The binder covers a patch of strands and loops on a phosphomevalonate dehydratase small subunit-like domain-containing protein from Thermoprotei. This surface mixes hydrophobic side chains with charged ones, many of them lysines. The binder is a nanobody of 112 residues, whose three variable loops are called CDR1, CDR2 and CDR3.

Target sequence: MVIKYRIRTIVEGDVEGKGLVINQAVSFLGDLDPKNGVLLGKYLVKDLILFIPYGKGSTVGSYVIYGLKKYGNSPKAIVMSSADAVTITGCILADIPLFDGLPIEFFKKERMIERVRIKDNICEVFE

Starting nanobody: EVQLVESGGGLVQAGGSLRLSCVASGITIRNSQMAWYRQPPGNERDWVATIYRDSTVYADSVKGRFTVSRDNAKNTLYLQMNSLEPEDTATYYCWDLDRDIWGQGTLVTVSS

Folding the sequences together gives this model.
Amino acid sequence: MVIKYRIRTIVEGDVEGKGLVINQAVSFLGDLDPKNGVLLGKYLVKDLILFIPYGKGSTVGSYVIYGLKKYGNSPKAIVMSSADAVTITGCILADIPLFDGLPIEFFKKERMIERVRIKDNICEVFE
Amino acid sequence: EVQLVESGGGLVQAGGSLRLSCVASGITIRNSQMAWYRQPPGNERDWVATIYRDSTVYADSVKGRFTVSRDNAKNTLYLQMNSLEPEDTATYYCWDLDRDIWGQGTLVTVSS
């Protein structure tokens, strides 16, 4: 089944790949290890399209996001319900495609999505 | 039908070693994010390790003692457990995160 969502492009990039959906706000300083590419102490994010409802916490989180690029552990993209300034700044610096505008209900369950395609302000979710 | 089947559990003395296997059928696990969890008696499931492609991450309690690996030709995930302690006693489960499928578990008992 495919569901199409209209999204807002903040940092450009057409992407396709597997998705990882996180069902809680992420503190990039506290929850992301950019050197090893680990989120929440257990998820490897490299080459995934990462769905996070919100960012939270310290303004230095943008440096942590930039660290993903520095260590070669960037996700293919980040997609949010509403992007915050820290995430936006980090993704600009890291050249990580960034989008928001997904309904909060999308994030109700932590899960893996087999295929996601993002193009022309549309996020297609195959699950 | 997609299944994960763990094996290799048993009774082992403290300080010993054990290798667990998780055989996948009906799917290819090559590109899945795979994990090991364990459930000590009377407790919740605890995360042990995750593997995705060539990257691995381990819980602090098992670092240096446990090694996760994957044999794509055999479609099998392994957990090599060394220097076992009584606190490692648990039912061990494998999990395919991509498909949200769990195995039925294999019991490991570590005696003093």

All structures here, and all verdicts on whether binding rises, falls or holds, are computed rather than measured. Residues are numbered sequentially along each chain, not by an antibody scheme. Each design is made from the best one so far, called the template, and compared with it.

## Design 1: position 100

Problem: Does changing aspartate 100 to arginine, in CDR3, make the nanobody bind less well than the starting template?

Solution: No, it is predicted to bind better. The starting nanobody cannot be placed reliably on the target, so Asp100 has no contacts to compare. Arg100 only grazes the target's Arg111, which hardly explains the gain. This design becomes the template.

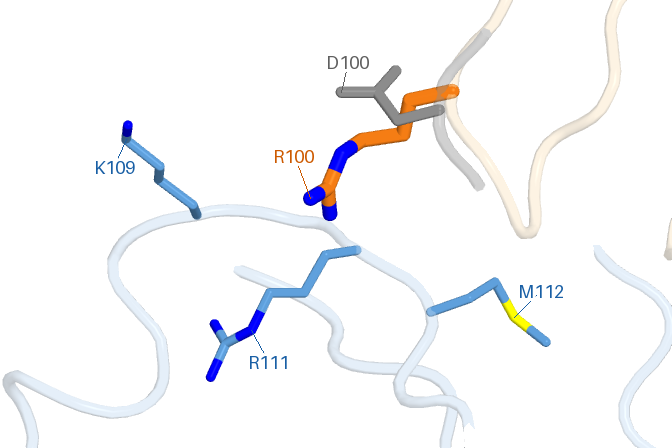
Aspartate 100 to arginine with Lys109, Arg111 and Met112, showing the old side chain in gray, the new one in orange and target residues in blue. Only one of the repeated predictions is pictured each time, with dashes for its possible hydrogen bonds; the text counts only contacts that most of the models share.

## Design 2: position 98

Problem: Is aspartate 98 to leucine, also in CDR3, an upgrade?

Solution: Yes, a large predicted upgrade. Asp98 forms a salt bridge with the target's Lys18 and touches Met112, but its negative charge sits close to that of Glu114. Leu98 gives up the bridge and rests against Met112, Ile113 and Glu114. Removing repulsion while adding hydrophobic contact probably outweighs the lost ion pair.

Elsewhere, the binder's Gln33 and Tyr52 gain contact with Met112, its Asn31 trades a backbone hydrogen bond to Lys18 for packing there, and its Thr50 leaves Leu44. Leu98 joins Arg100 in the template.

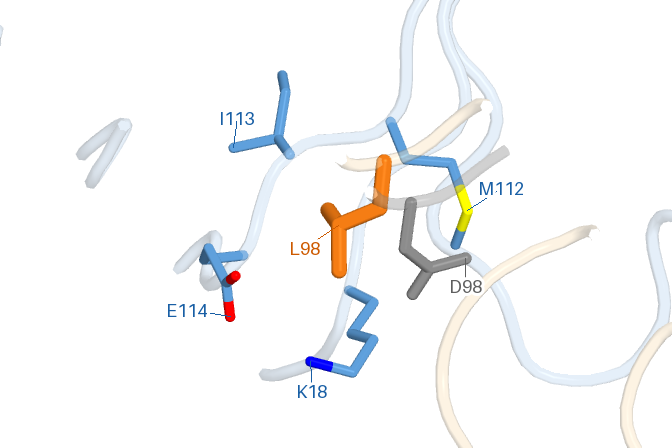
Aspartate 98 to leucine, with the target's Lys18, Met112, Ile113 and Glu114.

## Design 3: position 32

Problem: What's the likely effect of serine 32 to asparagine in CDR1?

Solution: Likely a loss in binding. Ser32 brushes the target's Met112, whereas Asn32 brushes Lys18. Such faint contacts do not account for the result. The template keeps serine.

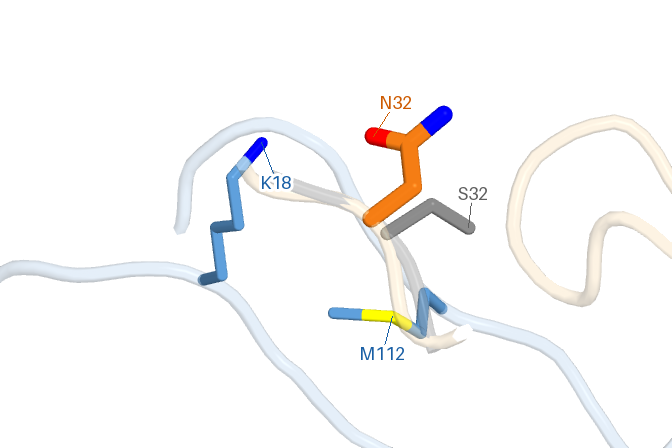
Serine 32 to asparagine, with the target's Lys18 and Met112.

## Design 4: position 55

Problem: Compare the template with a design changing serine 55 to threonine in CDR2: which binds more tightly?

Solution: The template does, by prediction. Both side chains lie against the target's Leu44. Threonine adds a methyl group and branches next to the backbone, which may suit this loop poorly, but the contacts show no cause.

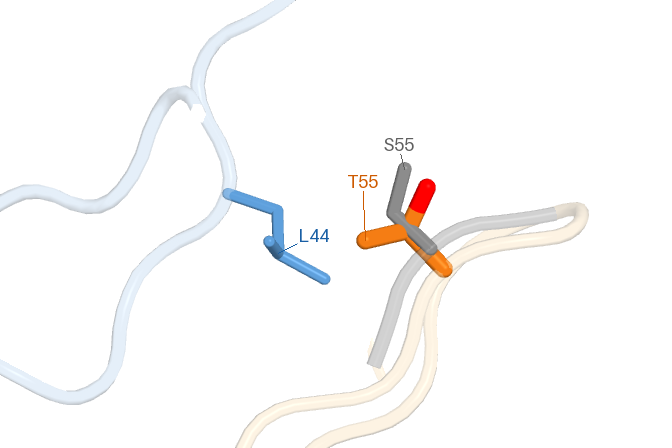
Serine 55 to threonine, with the target's Leu44.

## Design 5: position 98

Problem: Would a design changing leucine 98 to isoleucine outcompete the template for the target?

Solution: Plausibly not; they look evenly matched in the model. Ile98 keeps contact with the target's Met112 and Glu114 but loses Ile113. The binder's Gln33 also leaves Met112, while its Leu97 gains a backbone-to-backbone hydrogen bond with that residue. These changes may cancel, suggesting that either aliphatic isomer fits. Leucine stays.

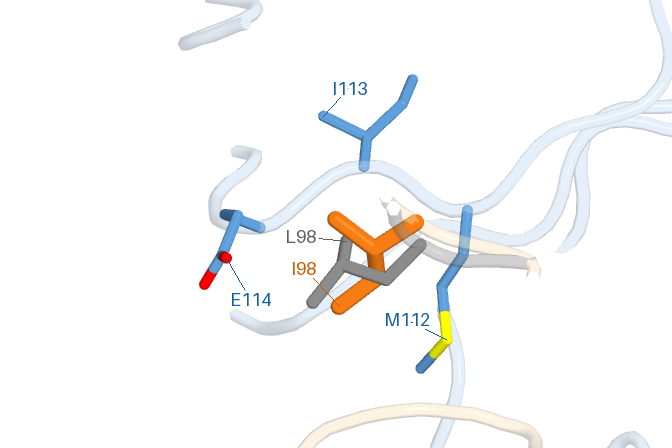
Leucine 98 to isoleucine, with the target's Met112, Ile113 and Glu114.

## Design 6: positions 52 and 56

Problem: Rank a design combining tyrosine 52 to phenylalanine and threonine 56 to serine, both in CDR2, against the template: which binds more strongly?

Solution: The new design appears stronger in the prediction. Phe52 nestles against the target's Leu44, Leu48 and Met112, as Tyr52 does, and Ser56, like Thr56, only skims Leu44. The gain comes despite a lost salt bridge between the binder's Arg53 and the target's Asp47.

A ring without a hydroxyl may suit these hydrophobic neighbours better, but neither substitution is tested alone, so neither can take the credit. Both enter the template.

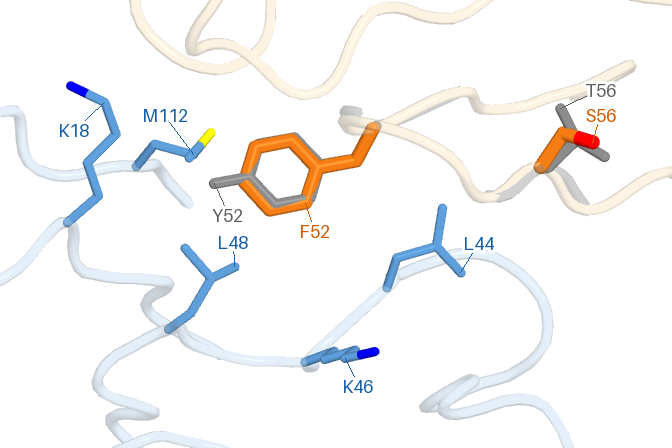
Tyrosine 52 to phenylalanine and threonine 56 to serine, with the target's Lys18, Leu44, Lys46, Leu48 and Met112.

## Design 7: positions 55 and 57

Problem: Does pairing serine 55 to threonine with valine 57 to alanine, in CDR2, give weaker binding than the template's?

Solution: Yes, much weaker predicted binding. Thr55 stays against the target's Leu44. Val57 spans Val38, Lys42 and Leu44, but the shorter Ala57 reaches only Val38. In CDR3, Leu97 loses the target's Arg111 and Leu98 loses Ile113.

New contacts from the binder's Thr50 to Leu44, and a salt bridge from its Asp54 to Lys46, do not compensate. Thr55 is already unfavorable on an earlier template, so this pair alone cannot show what alanine costs.

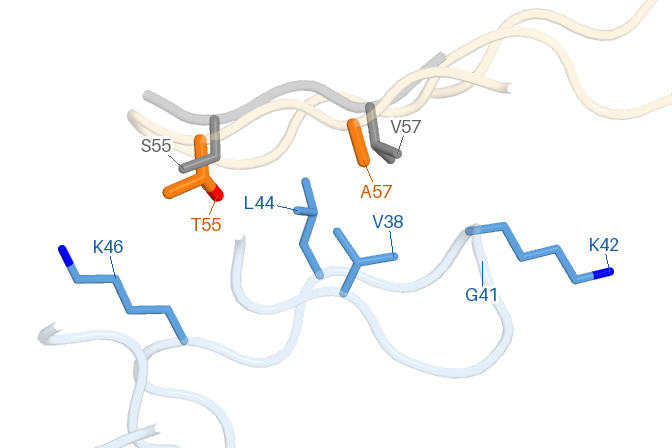
Valine 57 to alanine and serine 55 to threonine, with the target's Val38, Gly41, Lys42, Leu44 and Lys46.

## Design 8: position 98

Problem: Is leucine 98 to tyrosine an upgrade?

Solution: No, a large predicted downgrade. Tyr98 still touches the target's Met112 and Glu114, and even adds a hydrogen bond to Glu114, but loses Ile113. Isoleucine loses that contact too without an overall penalty, so a likelier cause is that the bulky, polar-tipped ring fits poorly here.

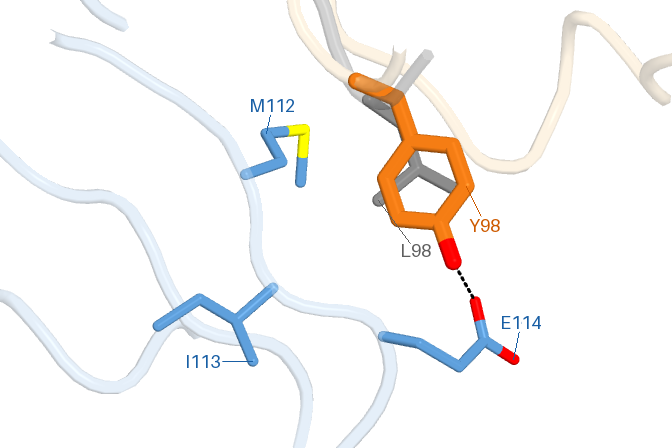
Leucine 98 to tyrosine, with the target's Met112, Ile113 and Glu114.

## Design 9: position 52

Problem: What's the likely effect of phenylalanine 52 to asparagine?

Solution: Likely a large loss in binding, and the model no longer settles on a dependable arrangement of the two proteins. Phe52 draws together the target's Leu44, Leu48 and Met112. A small polar amide presumably cannot replace the broad hydrophobic face that phenylalanine and tyrosine both offer.

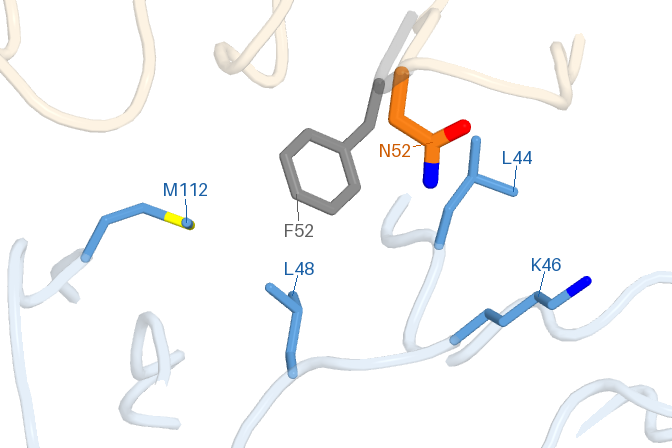
Phenylalanine 52 to asparagine, with the target's Leu44, Lys46, Leu48 and Met112.

## Design 10: position 32

Problem: Compare serine 32 to asparagine with the template, which now carries Phe52 and Ser56: which binds more tightly?

Solution: The template is predicted to. Ser32 grazes the target's Met112; Asn32 grazes both Met112 and Lys18, while the binder's neighbouring Asn31 loses its contact with Lys18. Asparagine is now unfavorable on two templates, perhaps because the larger side chain unsettles CDR1.

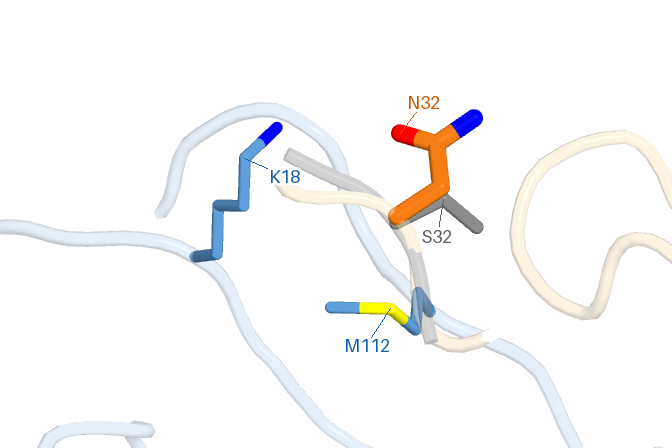
Serine 32 to asparagine, with the target's Lys18 and Met112.

## Design 11: positions 31 and 57

Problem: Would a design with asparagine 31 to aspartate in CDR1 and valine 57 to glutamate in CDR2 outcompete the template?

Solution: No, it is predicted to lose by a wide margin, and its position on the target becomes uncertain. In the template, Asn31 lies against the target's Lys18, and Val57 against Val38, Lys42 and Leu44. Acids might seem natural partners for those lysines, but glutamate would bring a charge into largely hydrophobic packing. That is a plausible cause, though the two substitutions cannot be separated.

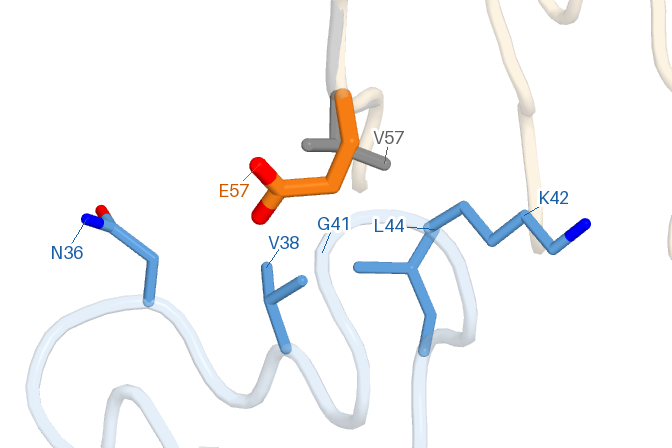
Valine 57 to glutamate, laid onto the template's pose, with the target's Asn36, Val38, Gly41, Lys42 and Leu44.

## Design 12: position 100

Problem: Rank arginine 100 to proline against the template: which binds more strongly?

Solution: The template, by a large computed margin. In this template Arg100 lies along the target's Lys109, despite their like charges, and hydrogen-bonds to the backbone of Glu110. Pro100 makes no lasting contact, and the binder's Gln33 loses Met112. Proline lacks arginine's reach, cannot donate a hydrogen bond and constrains the backbone, any of which may matter.

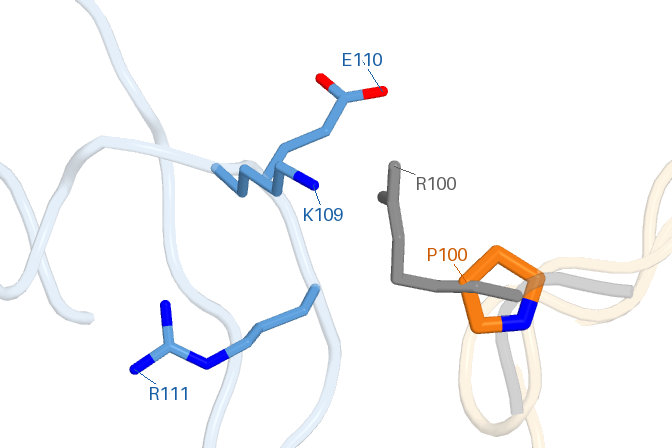
Arginine 100 to proline, with the target's Lys109, Glu110 and Arg111.

## Design 13: positions 31 and 55

Problem: Does a design with asparagine 31 to threonine and serine 55 to threonine bind less well than the template?

Solution: Yes, less well according to the model. Asn31 rests on the target's Lys18, whereas Thr31 only brushes Lys18 and Met112. Position 55 keeps its contact with Leu44. Given its earlier result, Thr55 could account for the loss without any help from Thr31.

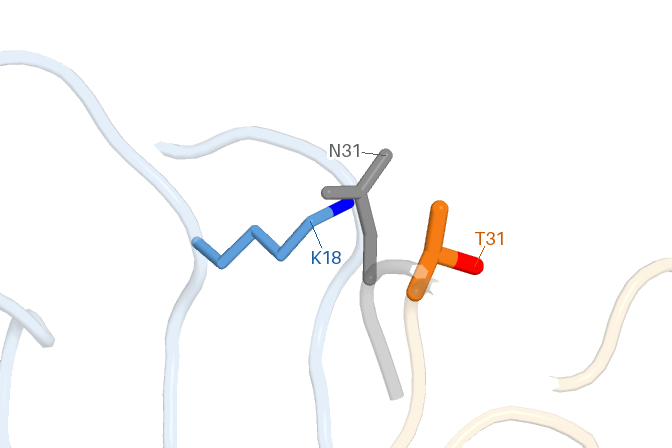
Asparagine 31 to threonine, with the target's Lys18.

## Design 14: position 57

Problem: Is valine 57 to alanine, on its own, an upgrade?

Solution: No, a large predicted downgrade. Ala57 keeps the target's Val38 but loses Lys42 and Leu44, and the binder's Leu98 slips off Ile113. Alanine is therefore enough to cause a loss of the kind seen in design 7. Valine's two methyl groups probably fill space between Val38, Leu44 and the hydrocarbon stem of Lys42.

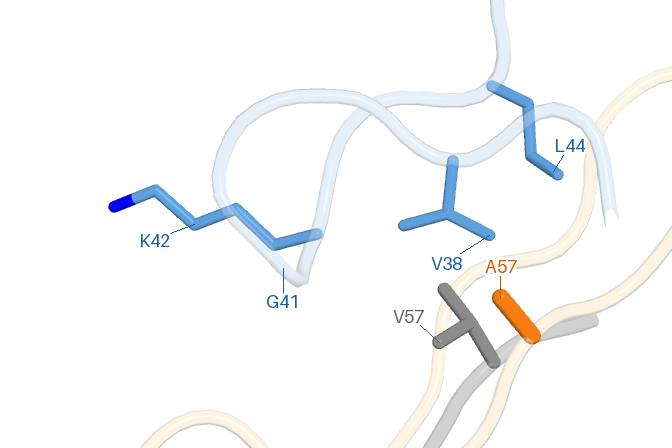
Valine 57 to alanine, with the target's Val38, Gly41, Lys42 and Leu44.

## Design 15: position 31

Problem: What's the likely effect of asparagine 31 to threonine alone?

Solution: Likely no real change in binding. Thr31 lies against the target's Lys18 just as Asn31 does, so either small, neutral polar residue seems adequate. This points toward Thr55 as the liability in design 13. The template keeps asparagine.

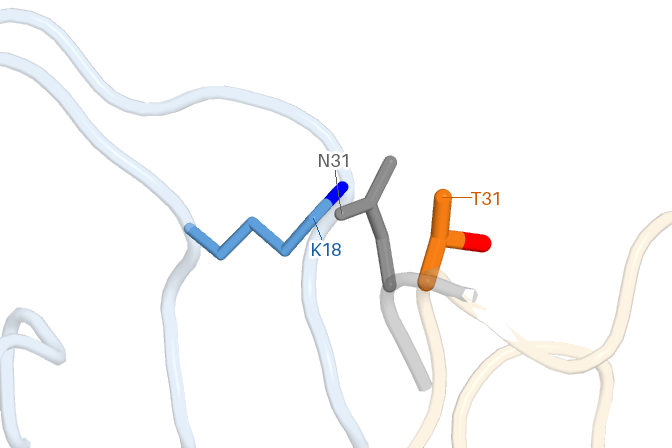
Asparagine 31 to threonine, with the target's Lys18.

## Design 16: position 55

Problem: Compare serine 55 to threonine, made alone, with the present template: which binds more tightly?

Solution: The template, as computed. Serine and threonine again both touch the target's Leu44, leaving the loss unexplained by contacts. Still, every design containing Thr55 falls behind its template, so the preference for serine is consistent.

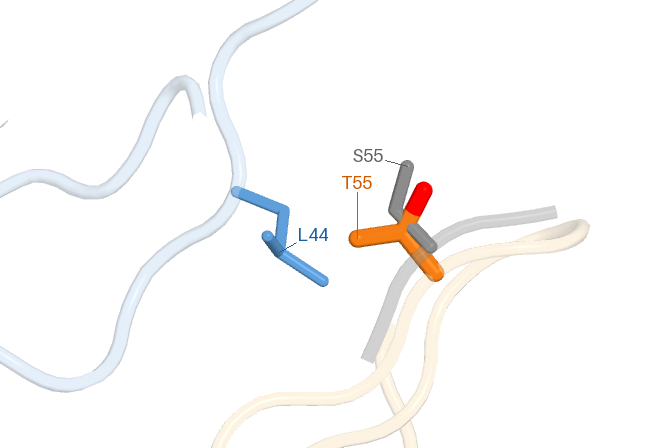
Serine 55 to threonine, with the target's Leu44.

## Design 17: position 56

Problem: Would a design changing serine 56 to glycine outcompete the template?

Solution: No, it would be expected to lose. Ser56 skims the target's Leu44, while Gly56 has no persistent contact. The salt bridge between the binder's Arg53 and the target's Asp47 returns without rescuing the design. Glycine may leave CDR2 more flexible than either serine or threonine does.

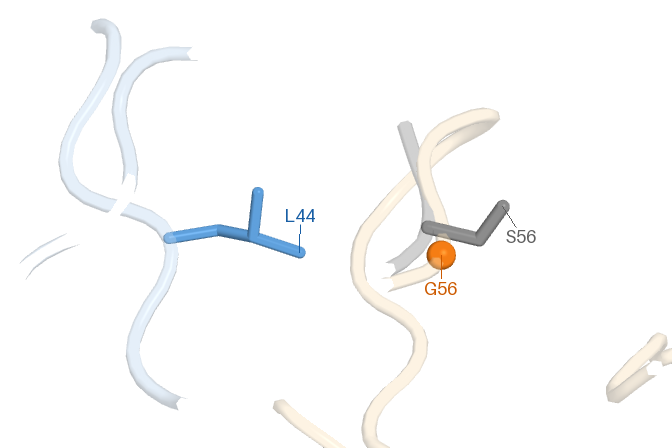
Serine 56 to glycine, with the target's Leu44.

## What this target wants

The best overall is design 6, which carries tyrosine 52 to phenylalanine, threonine 56 to serine, aspartate 98 to leucine and aspartate 100 to arginine. It is predicted to bind far better than the starting nanobody, and its interface is modelled with confidence.

Final nanobody: EVQLVESGGGLVQAGGSLRLSCVASGITIRNSQMAWYRQPPGNERDWVATIFRDSSVYADSVKGRFTVSRDNAKNTLYLQMNSLEPEDTATYYCWDLLRRIWGQGTLVTVSS

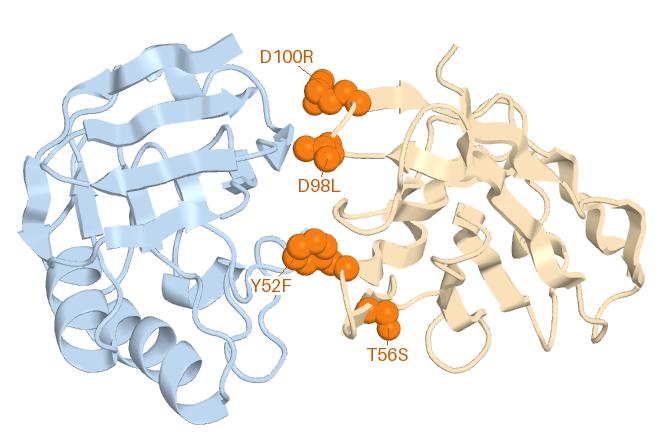
The final complex, with the target in pale blue, the binder in pale orange and side chains that differ from the start as orange spheres.

The predictions favor hydrophobic cover around the target's Leu44 and Met112. On the binder, that means an aromatic ring at 52 touching both, valine at 57 spanning Val38, Lys42 and Leu44, and leucine or isoleucine at 98 against Met112. Arginine is preferred at 100, where it reaches the target's Glu110 backbone. Serine is favored at 32 and 55 and serves at 56, while 31 accepts asparagine or threonine.

Other binder residues support the modelled interface, though no design varies them. Gln33 and Thr50 hydrogen-bond to the backbones of Leu44 and Lys42 respectively, the framework's Trp47 covers Gly41 and Lys42, and Leu97 lies against Tyr43, Arg111 and Met112.

The predictions argue against asparagine at 32 or 52, threonine at 55, glycine at 56, alanine at 57, aspartate or tyrosine at 98, aspartate or proline at 100, and acids placed together at 31 and 57. Although this surface is rich in charges, the models favor well-fitted hydrophobic side chains over additional salt bridges.